# Side-chain edits in a minibinder against HoxO

The target was HoxO, a hydrogenase expression/formation protein from Cupriavidus necator. Its site comprised helices and loops bearing both nonpolar and charged side chains.

Target sequence: MSTESAMFLAPIPTTDAVPPVIERLVEQHQAAWVDQDSIDDWLAGGGDCVLFIAGDPVRFPECVDVAVVLPELQRVFFNGFRIGVAKREREHEDVLANRFGTQRRPSLVFLRDGAYVSVIAGMRDWDEYVREVRRALAMPTSRPPSIGIPVISAAAGGSCH

Starting binder, 63 residues: MSKGNRSRGVSARDLIEYFVEQVRYYKARGMSMDRPDRLARIFKKIMSDEEFEELLREAAKVR

In silico complex, binder last:
């Protein structure tokens, strides 16, 4: 079995292994690996950014499809955004996803000058990708969705007797 | 950014090889072709007509 064919076809046995098409984003398309320790430095470069949160390719095989088309999406927007790829080892991916309120894999999180803009969750048709990127580049920043849910207004902090 | 983006961000060869491998994988296992079909619709949008015709010819060789 050729190494190239095996890497595209068969799921990688461990969740730490990276599909070659995702590695190619960094090696050939000027994306950066991003983890919890490096993300603030990466964001400090400013401008529009996309954080690619791929997920486990065994569970979410469409993450590889997203990685294949992402450089073309960047190109049609005239390299108008930088690409970061979330590292998966040691739960870095989950930490980054939680920071931006992102539950689904794969996801593309749009950021501007370090602030949240929006997210594209899942694999989309091409016209949807183009529409959502155009929208993200034009819309204001906002707060990411939060899982931390509302303050309990239990009577009164009455528990503090 | 100094360079204009006149060429595609991914090569047609890479798209064709990737697509053919997906078709081979799904056919070998008798799996639904829904995902490869979606991928083909995307590739049709980003490839030239000539490149996409080549993709279809290469995919037809699977089997």
């Amino acid at each position: 079995m050729s190494t190239e064919s095996a890497m595209f076809l068969a799921p990688i046995p461990t969740t730490d292994a990276v599909p070659p098409v995702i590695e190619r984003l960094v090696e050939q398309h000027q994306a950066a690996w991003v983890d919890q320790d490096s993300i603030d430095d990466w964001l400090a470069g400013g401008g529009d950014c996309v954080l690619f949160i791929a997920g486990d390719p065994v569970r979410f095989p469409e993450c590889v499809d997203v990685a294949v088309v992402l450089p073309e999406l960047q190109r049609v927007f005239f390299n108008g955004f930088r690409i970061g790829v979330a590292k998966r080892e040691r739960e870095h991916e989950d930490v980054l996803a939680n920071r931006f309120g992102t539950q689904r894999r794969p996801s593309l999180v749009f950021l501007r000058d370090g602030a949240y803009v929006s997210v594209i969750a899942g694999m989309r048709d091409w016209d949807e990708y183009v529409r959502e990127v155009r929208r993200a580049l034009a819309m204001p920043t906002s707060r990411p969705p939060s899982i931390g849910i509302p303050v309990i207004s239990a009577a009164a902090g009455g528990s503090c007797h | 950014m100094s360079k204009g983006n006149r060429s595609r961000g991914v090569s047609a060869r890479d798209l064709i090889e990737y697509f053919v491998e997906q078709v081979r994988y799904y056919k070998a296992r008798g799996m639904s072709m829904d995902r490869p079909d979606r991928l083909a619709r995307i590739f049709k949008k980003i490839m030239s007509d000539e490149e996409f015709e080549e993709l279809l010819r290469e995919a037809a060789k699977v089997r």

All structures and binding outcomes here were computed, and none was measured experimentally. Each mutant was made from and compared with the template, the best design up to that point. Residues belong to the binder unless assigned to the target.

1. The edit p.Tyr18Asp replaced a helix 1 ring that lay against target Phe8, Val64 and Val68 and hydrogen-bonded to target Asp65. Predicted binding was essentially unchanged, and the template stayed. The binder shifted, placing Asp18 against target Met7, Phe8 and Leu9, so new contacts may have offset those lost.

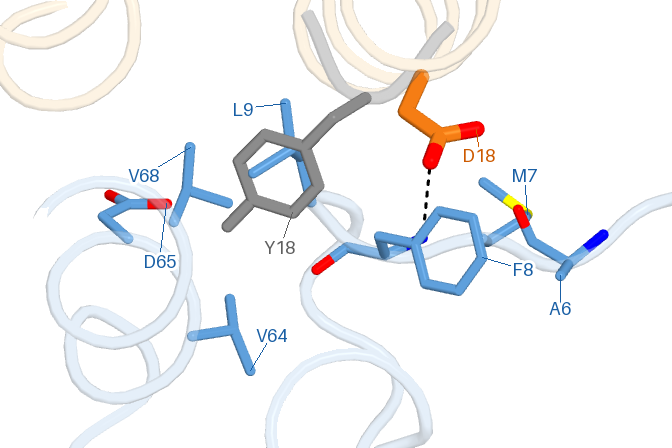
The edit p.Tyr18Asp is shown near target Phe8, Val64, Asp65 and Val68, with the old side chain gray, the new one orange and target residues blue. In every panel, a dashed line is a polar contact in that particular model; a bond that most other predictions lack is treated as absent in the text.

2. This mutant combined p.Ser7Glu and p.Arg35Gln. Loop residue Ser7 had grazed target Arg75, while Arg35 in helix 2 had contacted target Pro61 and salt-bridged target Asp65. Expected affinity stayed about level, and neither edit was kept. In a shifted pose, Glu7 paired with target Arg24 and Gln35 hydrogen-bonded to target Asp65, perhaps compensating for the lost bridge.

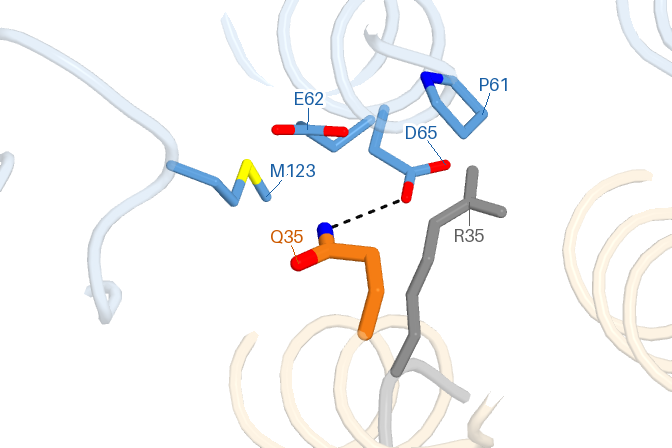
The edit p.Arg35Gln is shown with target Pro61, Glu62, Asp65 and Met123.

3. Here p.Arg35Gln came with p.Arg8Gly, removing the bridge to target Asp65 and a loop side chain resting on target Glu72. Predicted binding was about the same, so the template stood. Gln35 hydrogen-bonded to target Asp65, and Arg6 paired with target Glu72, suggesting that one loop arginine could cover for another.

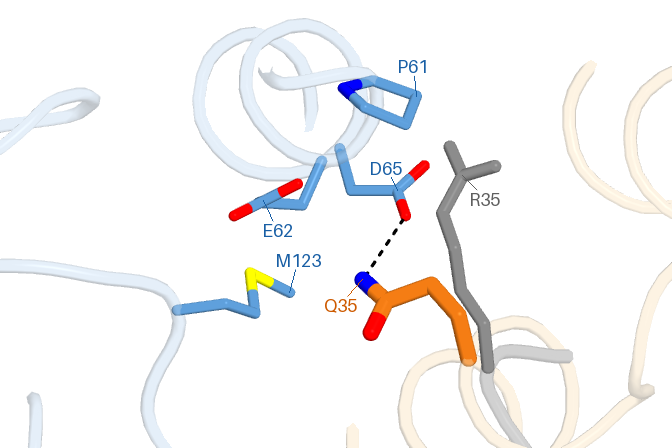
Target Pro61, Glu62, Asp65 and Met123 are drawn around p.Arg35Gln.

4. The edits p.Met1Leu, p.Arg8Gly and p.Tyr18His came together. Met1 had no stable partner, Arg8 touched target Glu72, and Tyr18 contacted target Phe8, Val64, Asp65 and Val68. Predicted binding was improved, and this mutant became the template. His18 retained both valine contacts and a hydrogen bond to target Asp65. A compact polar ring may suit this mixed surface, although no edit was isolated.

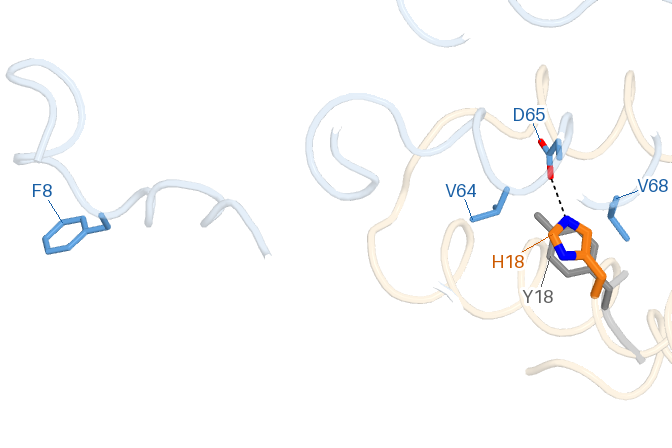
The edit p.Tyr18His is shown with target Phe8, Val64, Asp65 and Val68.

5. The pair p.Gly4Arg and p.Arg35Met changed a loop glycine without lasting contacts and an arginine that touched target Glu62 and bridged to target Asp65. Predicted binding was greatly reduced, and both were discarded. The binder could not be placed reliably, leaving no contacts to explain why.

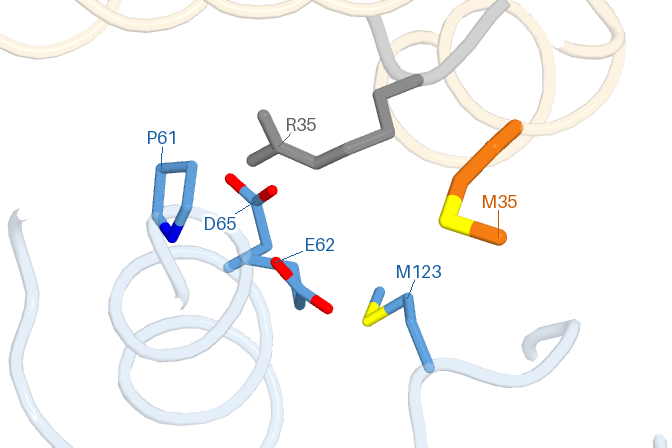
The edit p.Arg35Met is shown with target Pro61, Glu62, Asp65 and Met123.

6. The edits p.Gly9Met, p.Leu15Trp and p.Gln22Tyr enlarged three lightly engaged residues: loop Gly9 near target Glu72, and helix 1 residues Leu15 and Gln22 near target Val68 and Val64, respectively. The combination was expected to reduce affinity sharply and was dropped. All three made contacts, but the binder moved and His18 lost target Val64 and Asp65. The added bulk may have displaced helix 1.

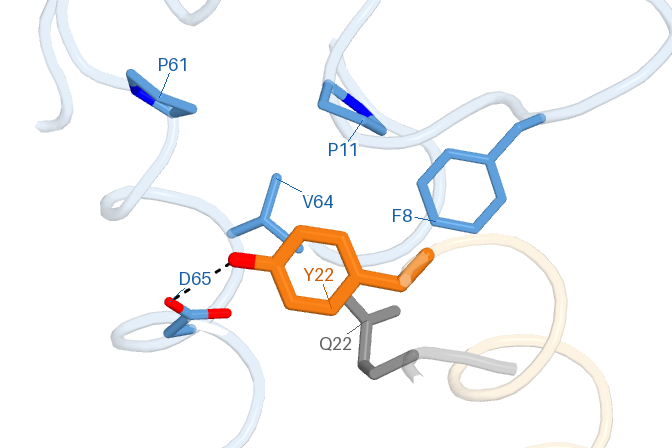
The edit p.Gln22Tyr is shown with target Phe8, Pro11, Val64 and Asp65.

7. With p.Leu15Arg and p.Arg35Lys, the changes fell on a leucine brushing target Val68 and the arginine paired with target Asp65. Predicted binding fell steeply, and the template remained. Arg15 bridged to target Glu72 but approached the positive target Arg75, while Lys35 scarcely reached the surface. The pose shifted and His18 again lost target Val64 and Asp65, a plausible cost of rearranging these charges.

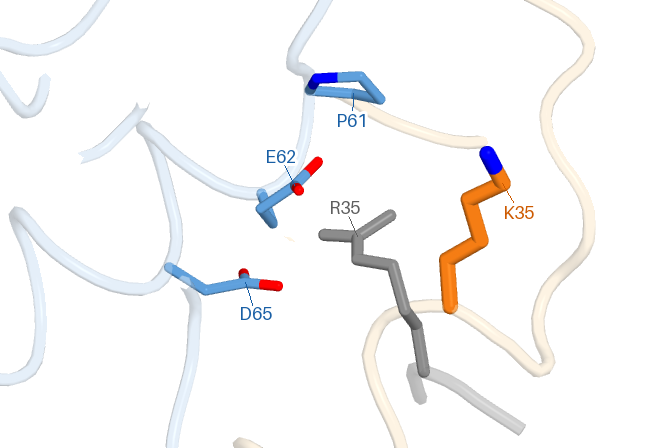
The edit p.Arg35Lys is shown with target Pro61, Glu62 and Asp65.

8. This mutant carried p.Leu1Met, p.Asp14Glu and p.His18Tyr. Leu1 had no regular partner, Asp14 in helix 1 bridged to target Arg24, and His18 contacted target Val64, Asp65 and Val68. Predicted binding was reduced, so none was retained. Glu14 kept the bridge and Tyr18 reached additional nonpolar residues, but Arg35 lost target Glu62 and Ile42 lost target Asp125. Broader contact along helix 1 may have come at the expense of helix 2.

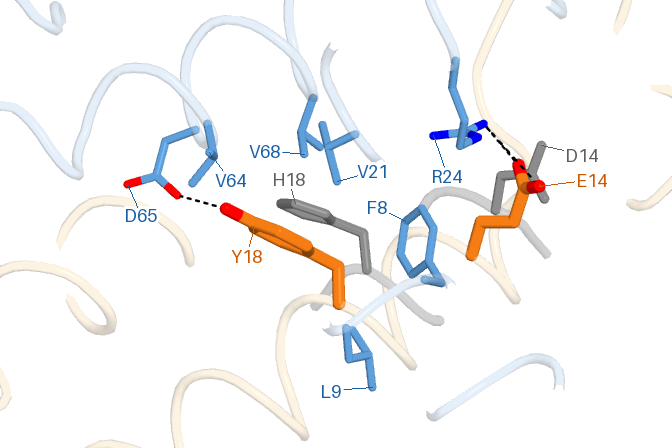
The edits p.His18Tyr and p.Asp14Glu are shown with target Phe8, Arg24, Val64, Asp65 and Val68.

9. The single edit p.Ile46Leu reshaped a helix 2 residue lying against target Glu72 and Trp126. It was expected to enhance affinity and entered the template. Leu46 had the same partners, so the contacts did not explain the gain. Leucine branches farther from the backbone and generally favors helices more, which may have helped.

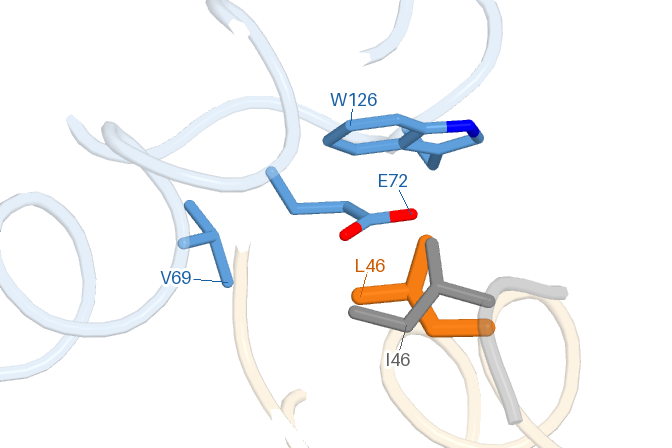
The edit p.Ile46Leu is shown with target Val69, Glu72 and Trp126.

10. The edits p.Asn5Arg and p.Gln22Arg replaced a loop residue skimming target Arg75 and a helix 1 residue skimming target Val64 and Asp65. Predicted binding was improved, and both were carried forward. Arg5 remained peripheral, whereas Arg22 settled against target Val64. Its long hydrocarbon stem, or the added positive charge near an acidic surface, may have contributed, but neither edit was tested alone.

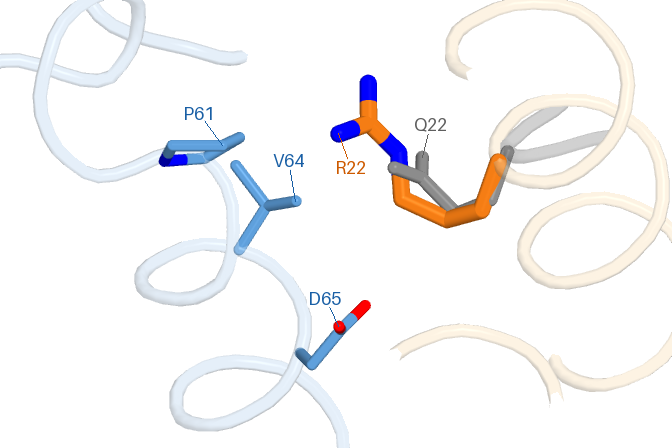
The edit p.Gln22Arg is shown with target Pro61, Val64 and Asp65.

11. Next came p.Arg35Gly and p.Leu46Ile. In this template Arg35 bridged to target Glu62, and Leu46 touched target Glu72 and Trp126. Predicted binding was roughly unchanged, and neither was adopted. Gly35 had no stable contact, while Ile46 kept both partners. New loop contacts, including an Arg6 bridge to target Glu72, may have balanced any losses.

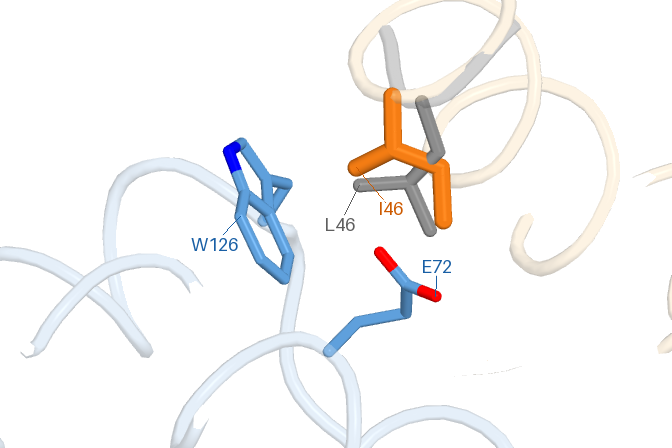
The edit p.Leu46Ile is shown with target Glu72 and Trp126.

12. The edits p.Arg22Tyr, p.Tyr26Met and p.Leu39Lys altered residues in helices 1 and 2 that rested on target Val64, Pro61 and Asp65, respectively. Expected affinity dropped markedly, and the mutant was set aside. No dependable binding arrangement emerged. Putting charge at a packed leucine position could have been costly, but so could either helix 1 change.

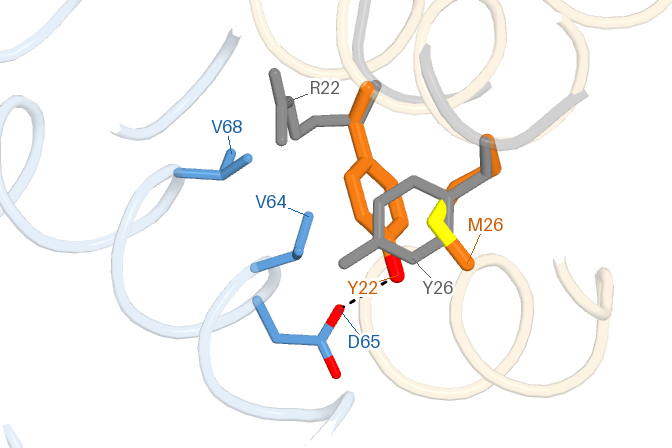
The edits p.Arg22Tyr and p.Tyr26Met are shown near target Val64, Asp65 and Val68, with the old binder overlaid on the new pose.

13. The pair p.Arg6Tyr and p.Leu46Ala changed a loop arginine lacking a steady partner and the leucine against target Glu72 and Trp126. Predicted binding was greatly reduced, and the template held. The binder's placement was uncertain. Alanine was plausibly too short to cover the tryptophan, although the loop edit could also have mattered.

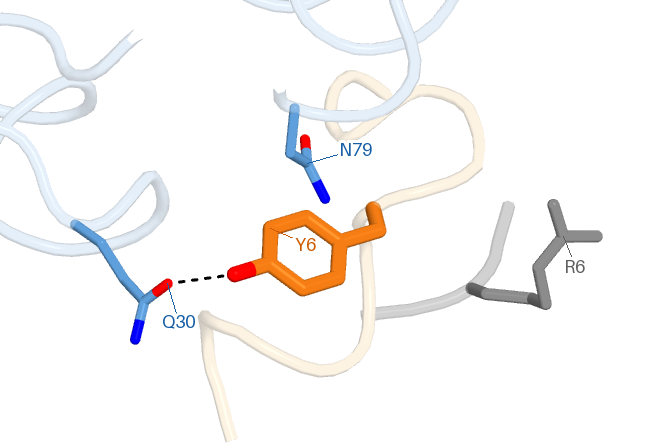
The edit p.Arg6Tyr is shown near target Gln30 and Asn79, with the old binder overlaid on the new pose.

14. This mutant joined p.Leu15Ile, at a glancing contact with target Val68, to p.Glu53Arg and p.Ala60Arg, at helix 3 positions without persistent target contacts. Expected affinity barely moved, and none was kept. Ile15 still only brushed the valine and neither arginine engaged the target, which probably explained the tolerance.

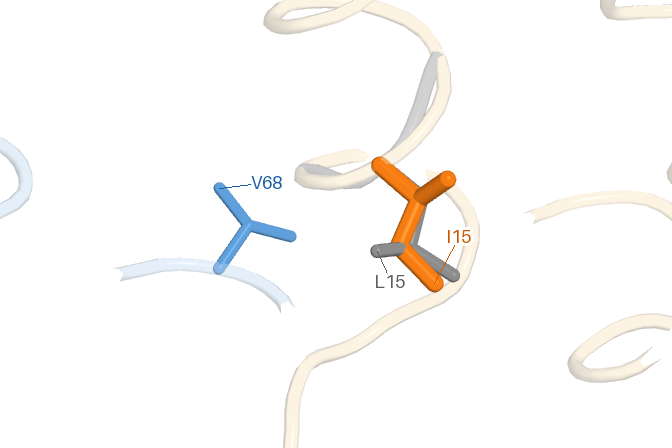
The edit p.Leu15Ile is shown with target Val68.

15. Among p.Lys3Arg, p.His18Leu and p.Ala60Glu, only the histidine edit changed a steady interface residue, one touching target Val64, Asp65 and Val68. The set was expected to reduce affinity substantially and was rejected. In a shifted pose, Leu18 lay against target Val21, Arg24 and Val68, and Arg35 lost target Glu62. Leucine's side chain cannot hydrogen-bond, so a positioning contact with target Asp65 may have been the main loss.

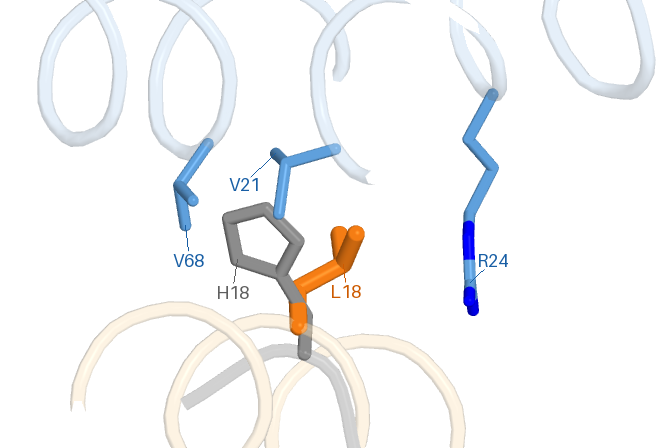
The edit p.His18Leu is shown near target Val21, Arg24 and Val68, with the old binder overlaid on the new pose.

16. The edit p.Ile42Trp enlarged a helix 2 residue seated on target Asp125 and Trp126. Predicted binding was reduced, and isoleucine stayed. Trp42 spread onto further target residues, including Val69, Met123 and Tyr129, and hydrogen-bonded to the backbone of target Arg124. However, Leu46 lost packing against target Glu72, as did Arg35 against target Glu62, suggesting that the large ring disturbed the surrounding fit.

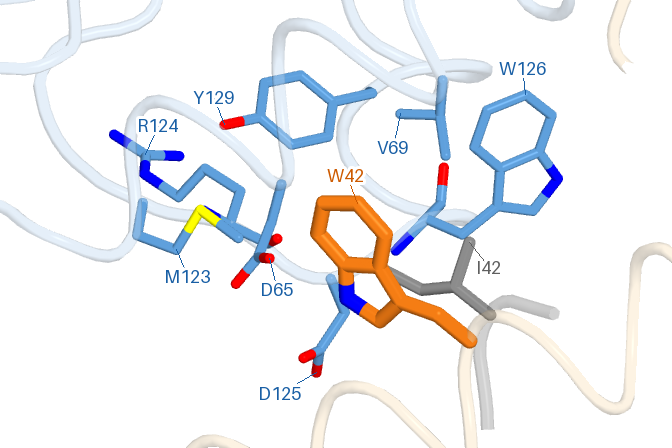
The edit p.Ile42Trp is shown with target Val69, Met123, Arg124, Asp125, Trp126 and Tyr129.

The best design overall was mutant 10, carrying p.Met1Leu, p.Asn5Arg, p.Arg8Gly, p.Tyr18His, p.Gln22Arg and p.Ile46Leu. Its predicted binding was greatly improved over the start, and its interface was modelled with confidence.

Final binder: LSKGRRSGGVSARDLIEHFVERVRYYKARGMSMDRPDRLARIFKKLMSDEEFEELLREAAKVR

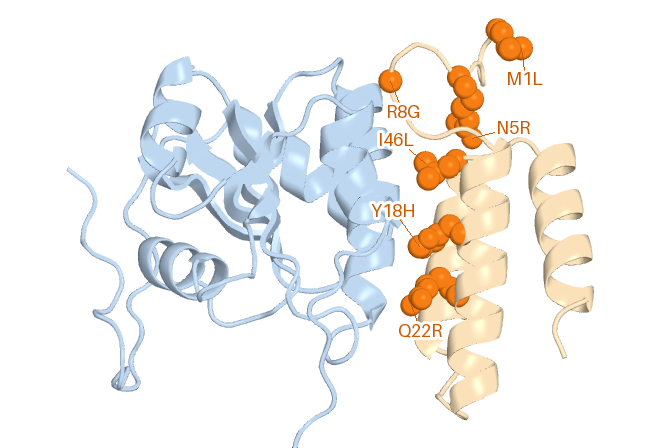
The final complex is shown with the target pale blue, the binder pale orange and side chains differing from the start as orange spheres.

On helix 1, the predictions favor a compact, hydrogen-bonding ring at position 18, where histidine met target Val64, Asp65 and Val68. Around it, the preferred design paired Asp14 with target Arg24, laid Arg22 against target Val64 and set Tyr26 on target Pro61. In the preceding loop, Val10 contacted target Pro71 and Glu72.

On helix 2, they favor medium-sized aliphatic side chains against target Trp126, namely Ile42 and Leu46, alongside Leu39 on target Asp65 and Phe43 on target Val68. Basic residues complemented the acidic rim: Arg38 and Arg41 paired with target Asp125, Lys45 with target Asp127, and Arg35 with target Glu62. Arg35 was replaceable in some combinations, and several of the other contacts were never tested by an edit.

The predictions disfavor tryptophan at 42. Less certainly, because these edits came in groups, they argue against leucine at 18, alanine at 46, lysine at 39, tyrosine at 22, and bulk or positive charge at 15. Overall, they favor keeping both helices seated over adding contacts that displace existing ones.